# A nanobody against an electron transfer flavoprotein domain

The target was an electron transfer flavoprotein alpha/beta-subunit N-terminal domain-containing protein from Actinomycetota, possibly just one domain of it. The site comprised two helical stretches and nearby loop residues, including the N-terminus.

Target sequence: MKTCYVLAITSSSAFLEIETVSNVARTLKILHDIAGGQEFIVAVAPANEPQLRQTLASSTAQITIIGVDPTNASALHLALKSHFNGADAVLIVDASYGLVSKEQILRTLDSLSANIDAVRPVLPFTETLKIIEKDSVVKATLDRTTVKRVSTPELIRVSAIADSKSDQGWFLPLKSAARTLQIESDSKITRINSDRDIALSALLLQ

Starting nanobody: QVQLVESGGGLVQPGRSLRLSCAASGYTGSFYYMAWYRQAPGKQRELVASIFRSGNTNYADSVKGRFTISRDNGKNTVYLQMNSLKPEDTAVYYCNVEADDYWGQGTQVTVSS

Backbone model:
Amino acid sequence: MKTCYVLAITSSSAFLEIETVSNVARTLKILHDIAGGQEFIVAVAPANEPQLRQTLASSTAQITIIGVDPTNASALHLALKSHFNGADAVLIVDASYGLVSKEQILRTLDSLSANIDAVRPVLPFTETLKIIEKDSVVKATLDRTTVKRVSTPELIRVSAIADSKSDQGWFLPLKSAARTLQIESDSKITRINSDRDIALSALLLQ
Amino acid sequence: QVQLVESGGGLVQPGRSLRLSCAASGYTGSFYYMAWYRQAPGKQRELVASIFRSGNTNYADSVKGRFTISRDNGKNTVYLQMNSLKPEDTAVYYCNVEADDYWGQGTQVTVSS
């Protein structure tokens, strides 16, 4: 199974550092190892591309940078189409998950089978969740068994990518008939959004 | 500690076959990913073939149709069946598991008349 590897720079938090190593550098190293020396794609919104290029100036990885906001699924798909090069699947890592592990990415890749079109690591919510309206008015308690924390990566069979907007996609639009598999994410693998998340992440690296 | 031991290399004539083996010790469980790399003199190490625990495989274009990767999950052993060998296949062949985490010492394959 030929796989197209993509690192998605979804926010400037990808440039934050855990113990002097940026989330971009951590996630890039893991993809470099998994790609086995093959070229892979880094998707970044144009506003963040200069910082990405500065961060990667000393890297020996074979990468292609594409200037696209990877949080826009249709735009990302259009930008990636010409880079699939006959790949059977696309694996997308969110670089803001600085603690993503090689084990989780390999387990995600290992979980794609003939009857599955997408593999997605998730975590349950254990907290009580409230739906809040304007003016801080509580509308309802959300049934937490119907929602999951998104983790990384997402693995999608190229044949299952939709040509149009889809509510079923995470990074890429997904055909409505696509068969998805959720796998358990390591609880340490959470999206880093702030300096507080960095301090916590440094403790979790131990 | 995980140790990887390659075997099955040697000197063969063009058109002949070899079977490489790599046995892992010091690991409990089954590796998600096992691979064969090779490095010819003066060249960079390149991926030859890889196999996931699920049986999903990938091959370099230069060996596709001639080489077959397989694994025994119960023994943590990966194999490379190399058929129709060419002088260009001459290299040190390395076993790799968990994508760069563990490497063997390598086994020499020489294809020469």

Numbering runs sequentially along each chain, without an antibody scheme. All structures and all gains or losses in binding were computed, and none was checked by experiment.

In the starting model, the target helix bearing K102, E103, L106, L109 and D110 met all three nanobody CDRs. CDR3 also reached the target's K29, D33 and I34, while CDR2 extended to its M1 and L112. Each trial made one mutation in the current lead, the best design up to that point.

## CDR3 and CDR2 on either side of the site

Trial 1 made A99K in CDR3. The alanine lay against the target's I34, K102 and L106, with a backbone hydrogen bond to K102. The mutation was predicted to destabilize the complex and was dropped. The variant could not be placed reliably, but a long, positive side chain plausibly fitted poorly between aliphatic residues and another lysine.

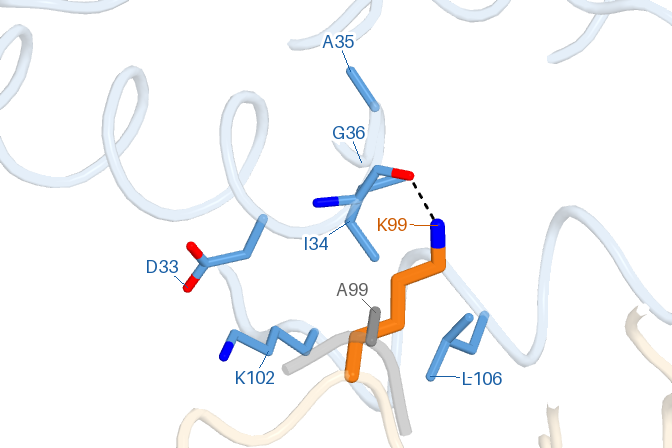
A99K near the target's I34, K102 and L106, with the old side chain gray, the new one orange and target residues blue. In every panel, a dashed line is a polar contact in that particular model; the text follows the consensus of the predictions, so the two can differ.

Trial 2 tested N58R in CDR2, where the asparagine only grazed the target's M1 and K2. This variant was expected to be a weaker binder and was set aside. Its placement was also uncertain, so repulsion between the arginine and K2 was only a possible explanation.

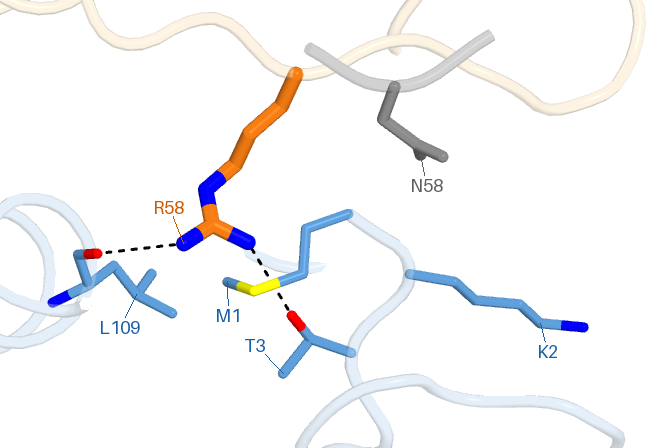
N58R beside the target's M1 and K2.

## The central helix and its neighbors

In trial 3, Y33R replaced a CDR1 tyrosine that rested on the target's L106. The mutation was predicted to stabilize the complex, and this design became the current lead. The arginine kept the L106 contact and added a hydrogen bond to the backbone of the target's I34. Its aliphatic stem probably stood in for the ring while its guanidinium tip tied CDR1 to the second helical stretch.

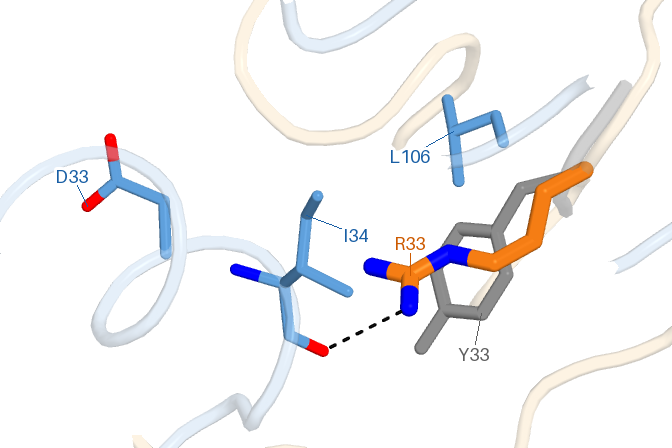
Y33R with the target's D33, I34 and L106.

Trial 4 made S54N in CDR2. The serine sat against the target's D110 and hydrogen-bonded to it through both backbone and side chain. A much weaker binder was expected, and the serine stayed. No dependable pose emerged, though the close bonding around D110 may have suited a small hydroxyl and left no room for an amide.

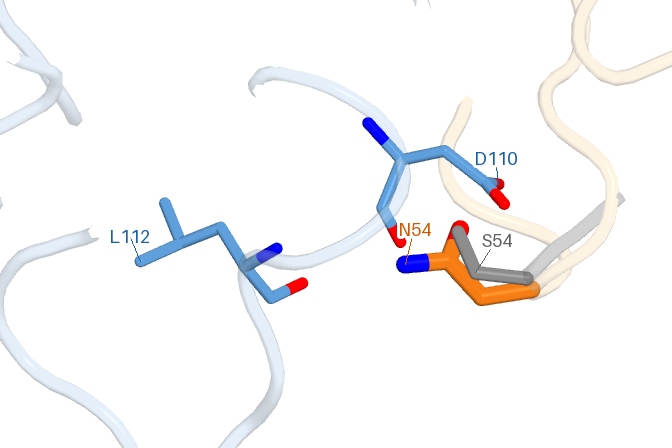
S54N, superposed on the current lead's pose, beside the target's D110 and L112.

Trial 5, D100G, removed a CDR3 side chain that now formed a salt bridge with the target's K102 while lying against the like-charged D33. The change was predicted to destabilize the complex and was rejected. Glycine made only marginal contact with K102, and although the nanobody's A99 regained contact with L106, its R53 lost the hydrogen bond and salt bridge to D110. The K102 pairing was apparently worth the nearby negative charge, although glycine may also have loosened the loop.

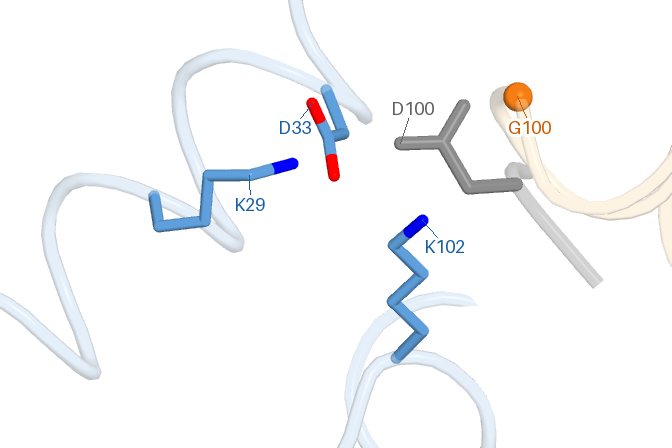
D100G among the target's K29, D33 and K102.

In trial 6, F52W enlarged the CDR2 ring that covered the target's L106, L109 and D110. The prediction was a strongly destabilized complex, so phenylalanine remained. The variant had no trustworthy pose to inspect, but the indole may have been too bulky for this part of the helix.

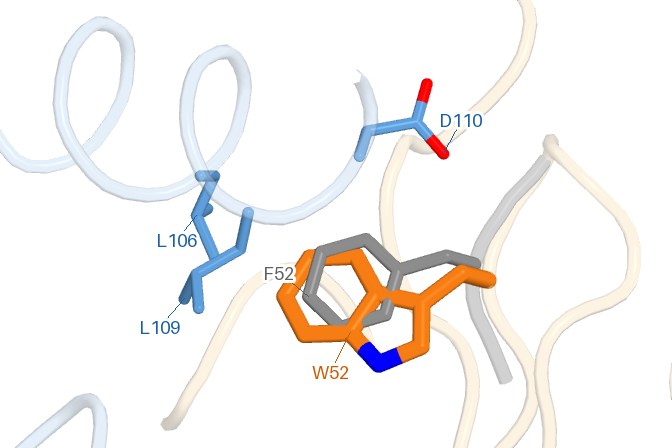
F52W over the target's L106, L109 and D110.

Trial 7 tried R33K, exchanging the arginine that touched the target's L106 and bonded to the I34 backbone. The lysine variant was expected to be a far weaker binder and was discarded. Its binding geometry was unresolved. Since both residues are positive, arginine's advantage presumably came from its reach and its flat, hydrogen-bonding head.

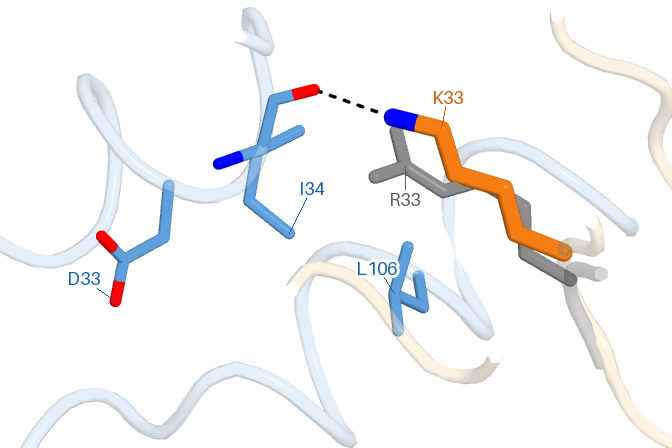
R33K near the target's D33, I34 and L106.

Trial 8 made E98N in CDR3, where the glutamate lay on the target's L106. This was predicted to stabilize the complex substantially, and the variant, carrying R33 and N98, became the current lead. Asparagine touched the same leucine, so the contacts did not explain the gain. A shorter, neutral but still polar residue may have avoided the cost of burying a carboxylate against a hydrophobic surface.

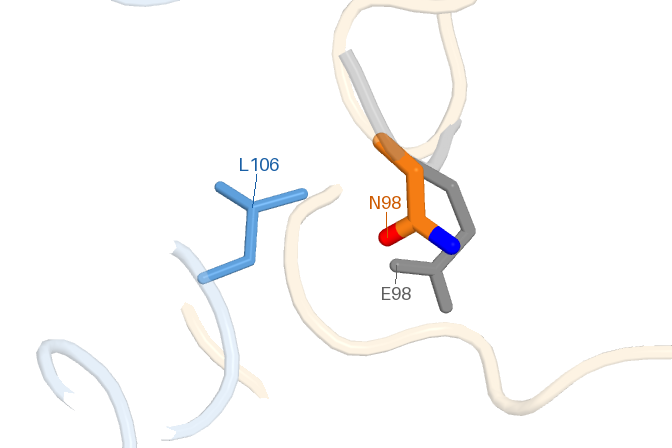
E98N against the target's L106.

Trial 9 repeated F52W in this new background, with the phenylalanine still covering the target's L106, L109 and D110. The variant was expected to be a weaker binder, by a smaller margin than before, and was not kept. This time the model showed tryptophan on the same target residues. The nanobody's R53 gained packing against D110, but its R33 left L106, and its S54 lost packing and a backbone hydrogen bond with D110. The larger ring seemed to preserve its own contacts at its neighbors' expense.

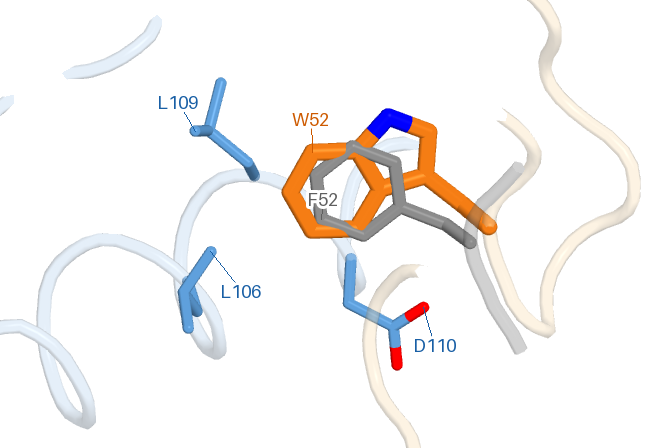
F52W in the N98 background, with the target's L106, L109 and D110.

## The target's N-terminus

Trial 10 introduced N58D at the asparagine that brushed the target's M1, K2 and Q38. Predicted stability was essentially unchanged, and the current lead stood. The aspartate settled against M1 without forming a salt bridge to K2, which may be why the added charge brought no benefit.

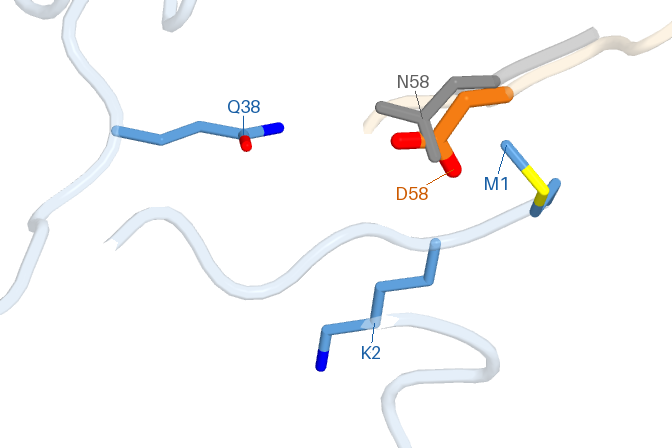
N58D near the target's M1, K2 and Q38.

In trial 11, T57V altered a CDR2 residue joined to the target's M1 by a backbone-to-backbone hydrogen bond. The variant was expected to bind about as well as the current lead and was not adopted. Valine kept the bond, suggesting that the threonine hydroxyl contributed little.

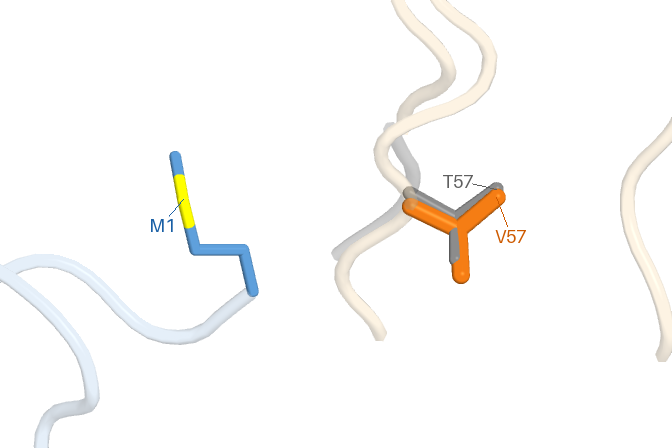
T57V beside the target's M1.

## The helix face around L106

Trial 12 made Y32L in CDR1. The tyrosine hydrogen-bonded to the target's E103 and spread across E103, L106, R107 and D110. The mutation was predicted to leave stability about the same, and tyrosine was retained. Leucine touched only L106 and R107. The nanobody's R53 lost its bonds to D110 and its S54 no longer nestled against that residue, while its D61 gained a salt bridge with the target's K2. That distant gain may have offset the losses, but the contacts alone did not clearly account for the even result.

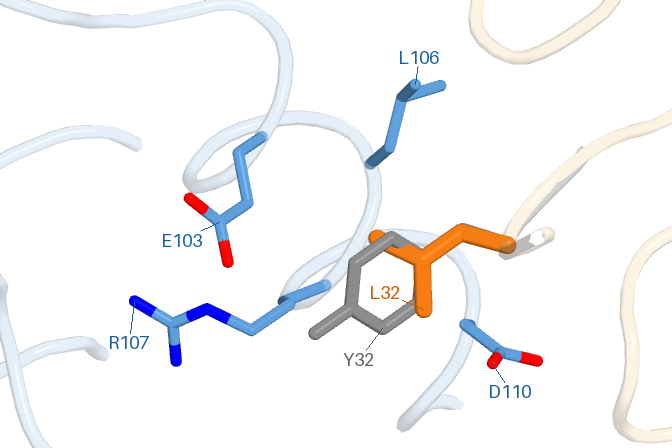
Y32L along the target's E103, L106, R107 and D110.

Trial 13, N98I, put a branched hydrocarbon in place of the asparagine on the target's L106. A much weaker binder was expected, and N98 stayed. Isoleucine still touched L106, and the nanobody's D101 gained contact and a salt bridge with K102. However, the hydrogen bonds from Y32 to the target's E103 and from the A99 backbone to K102 disappeared, as did the packing of S54 against D110. Branching may have distorted CDR3 and shifted the pose. With glutamate also predicted to be poorer, the position seemed to prefer a compact, neutral, polar residue.

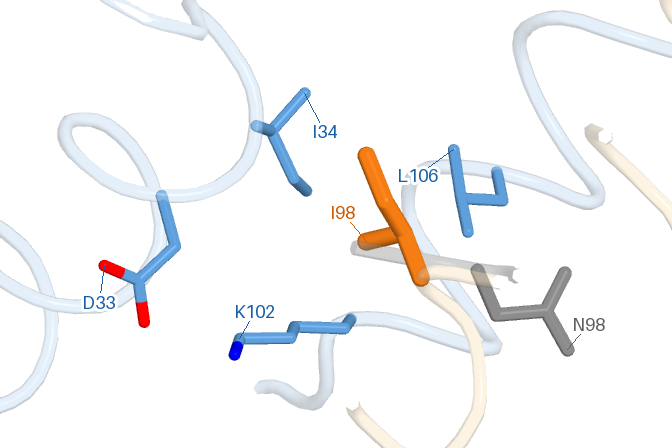
N98I with the target's D33, I34, K102 and L106.

## CDR2 along M1, K2 and Q38

Trial 14 tested T57M at the threonine whose backbone bonded to that of the target's M1. No appreciable change in stability was predicted, so the current lead was kept. The bond persisted, and the nanobody's N58 moved closer against M1. As with valine, the side chain probably mattered little because the main chain made the interaction.

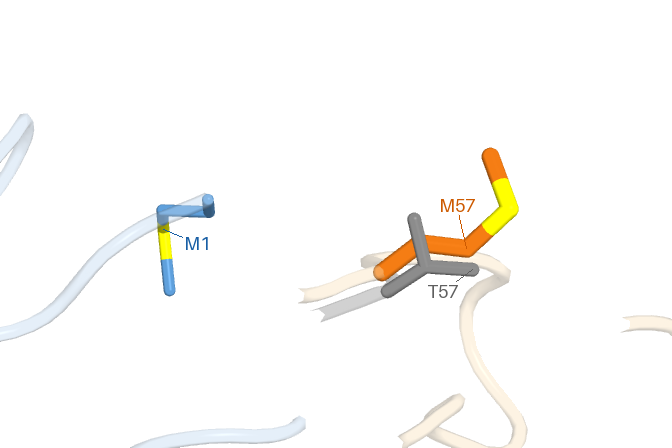
T57M next to the target's M1.

Trial 15 made N58Y, replacing the asparagine that skimmed the target's M1, K2 and Q38. This variant was expected to be a stronger binder and became the current lead, with R33, Y58 and N98. The tyrosine lay against K2 and Q38. Its broad ring probably supplied a surface for those long side chains that asparagine and aspartate were too small to offer, without arginine's positive charge.

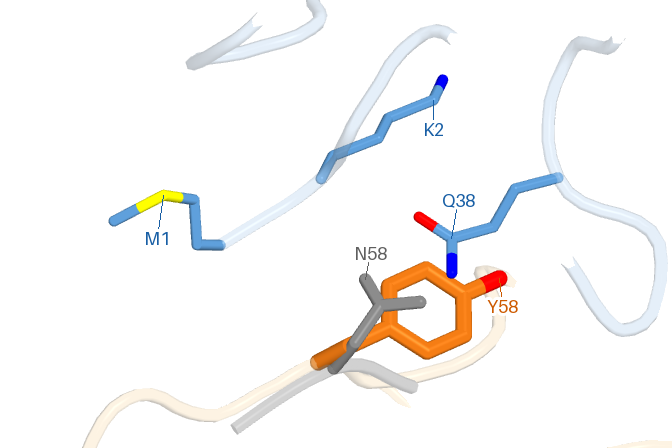
N58Y with the target's M1, K2 and Q38.

In trial 16, Y58E exchanged that ring on the target's K2 and Q38 for a carboxylate. The mutation was predicted to destabilize the complex, and tyrosine remained. Glutamate touched M1 and K2 but gave up Q38 and made no salt bridge. The nanobody's L47 gained a backbone hydrogen bond with the target's G36, but its D101 approached the like-charged D33, and the Y32 bond to E103 and D100 bridge to K102 were lost. Together with the aspartate result, this suggested that shape counted for more here than opposite charge.

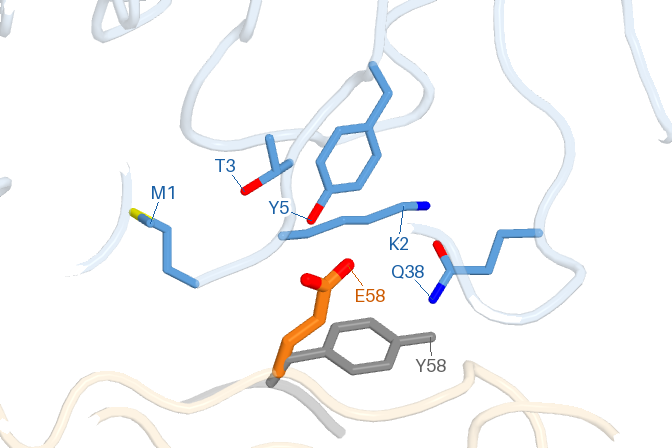
Y58E near the target's M1, K2 and Q38.

## CDR3 against I34

Trial 17, A99G, removed the methyl group that touched the target's I34, at a residue whose backbone bonded to K102. The glycine variant was expected to be a weaker binder and was not carried forward. It kept the hydrogen bond but lost the I34 contact, and may have made CDR3 more flexible. Given the lysine result, alanine appeared to be about the right size for this space.

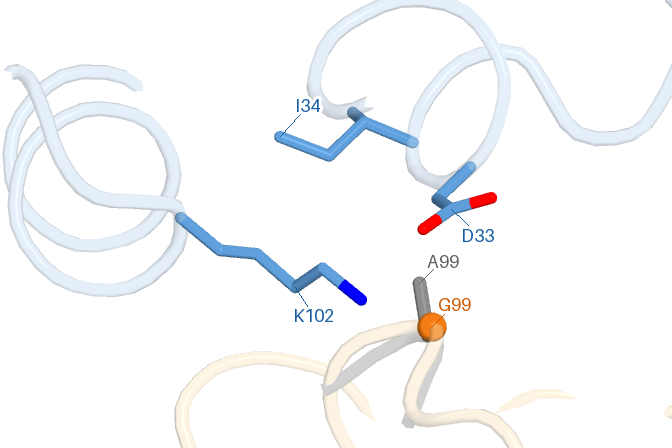
A99G with the target's D33, I34 and K102.

## What this target wants from a binder

The best design overall came from trial 15 and combined Y33R, N58Y and E98N. Its interface was modelled with confidence, and it was expected to be a much stronger binder than the starting nanobody.

Final nanobody: QVQLVESGGGLVQPGRSLRLSCAASGYTGSFYRMAWYRQAPGKQRELVASIFRSGNTYYADSVKGRFTISRDNGKNTVYLQMNSLKPEDTAVYYCNVNADDYWGQGTQVTVSS

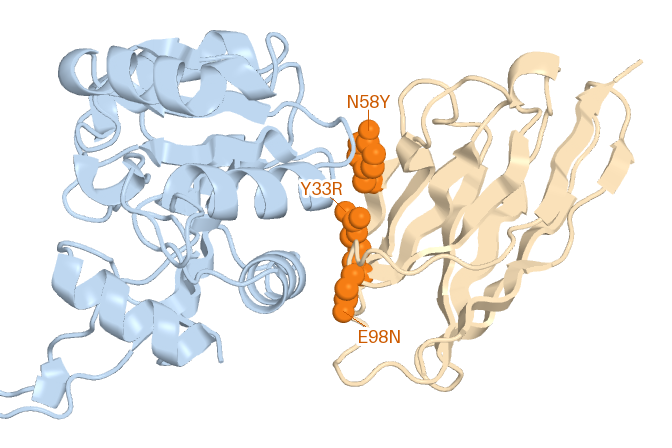
The whole final complex, with the target pale blue, the nanobody pale orange and the side chains that differ from the start as orange spheres.

The predictions favored an interface centered on the target's L106, surrounded by the nanobody's Y32, R33, F52 and N98. Position 33 did best with arginine, which reached the target's I34 backbone, position 52 with phenylalanine, and position 98 with a small neutral amide. Along the same helix, the nanobody's R53 and S54 held the target's D110, while its D100 paired with K102 and its A99 fitted against I34. At the edge, an aromatic ring at position 58 was favored against the target's K2 and Q38. Position 57 worked through its backbone and accepted valine or methionine, and position 32 tolerated leucine.

The predictions argued against extra bulk at nanobody positions 52, 54 and 99, glycine at 99 or 100, lysine at 33, and glutamate or isoleucine at 98. At 58 they favored tyrosine over side chains of either charge, even with the target's K2 close by.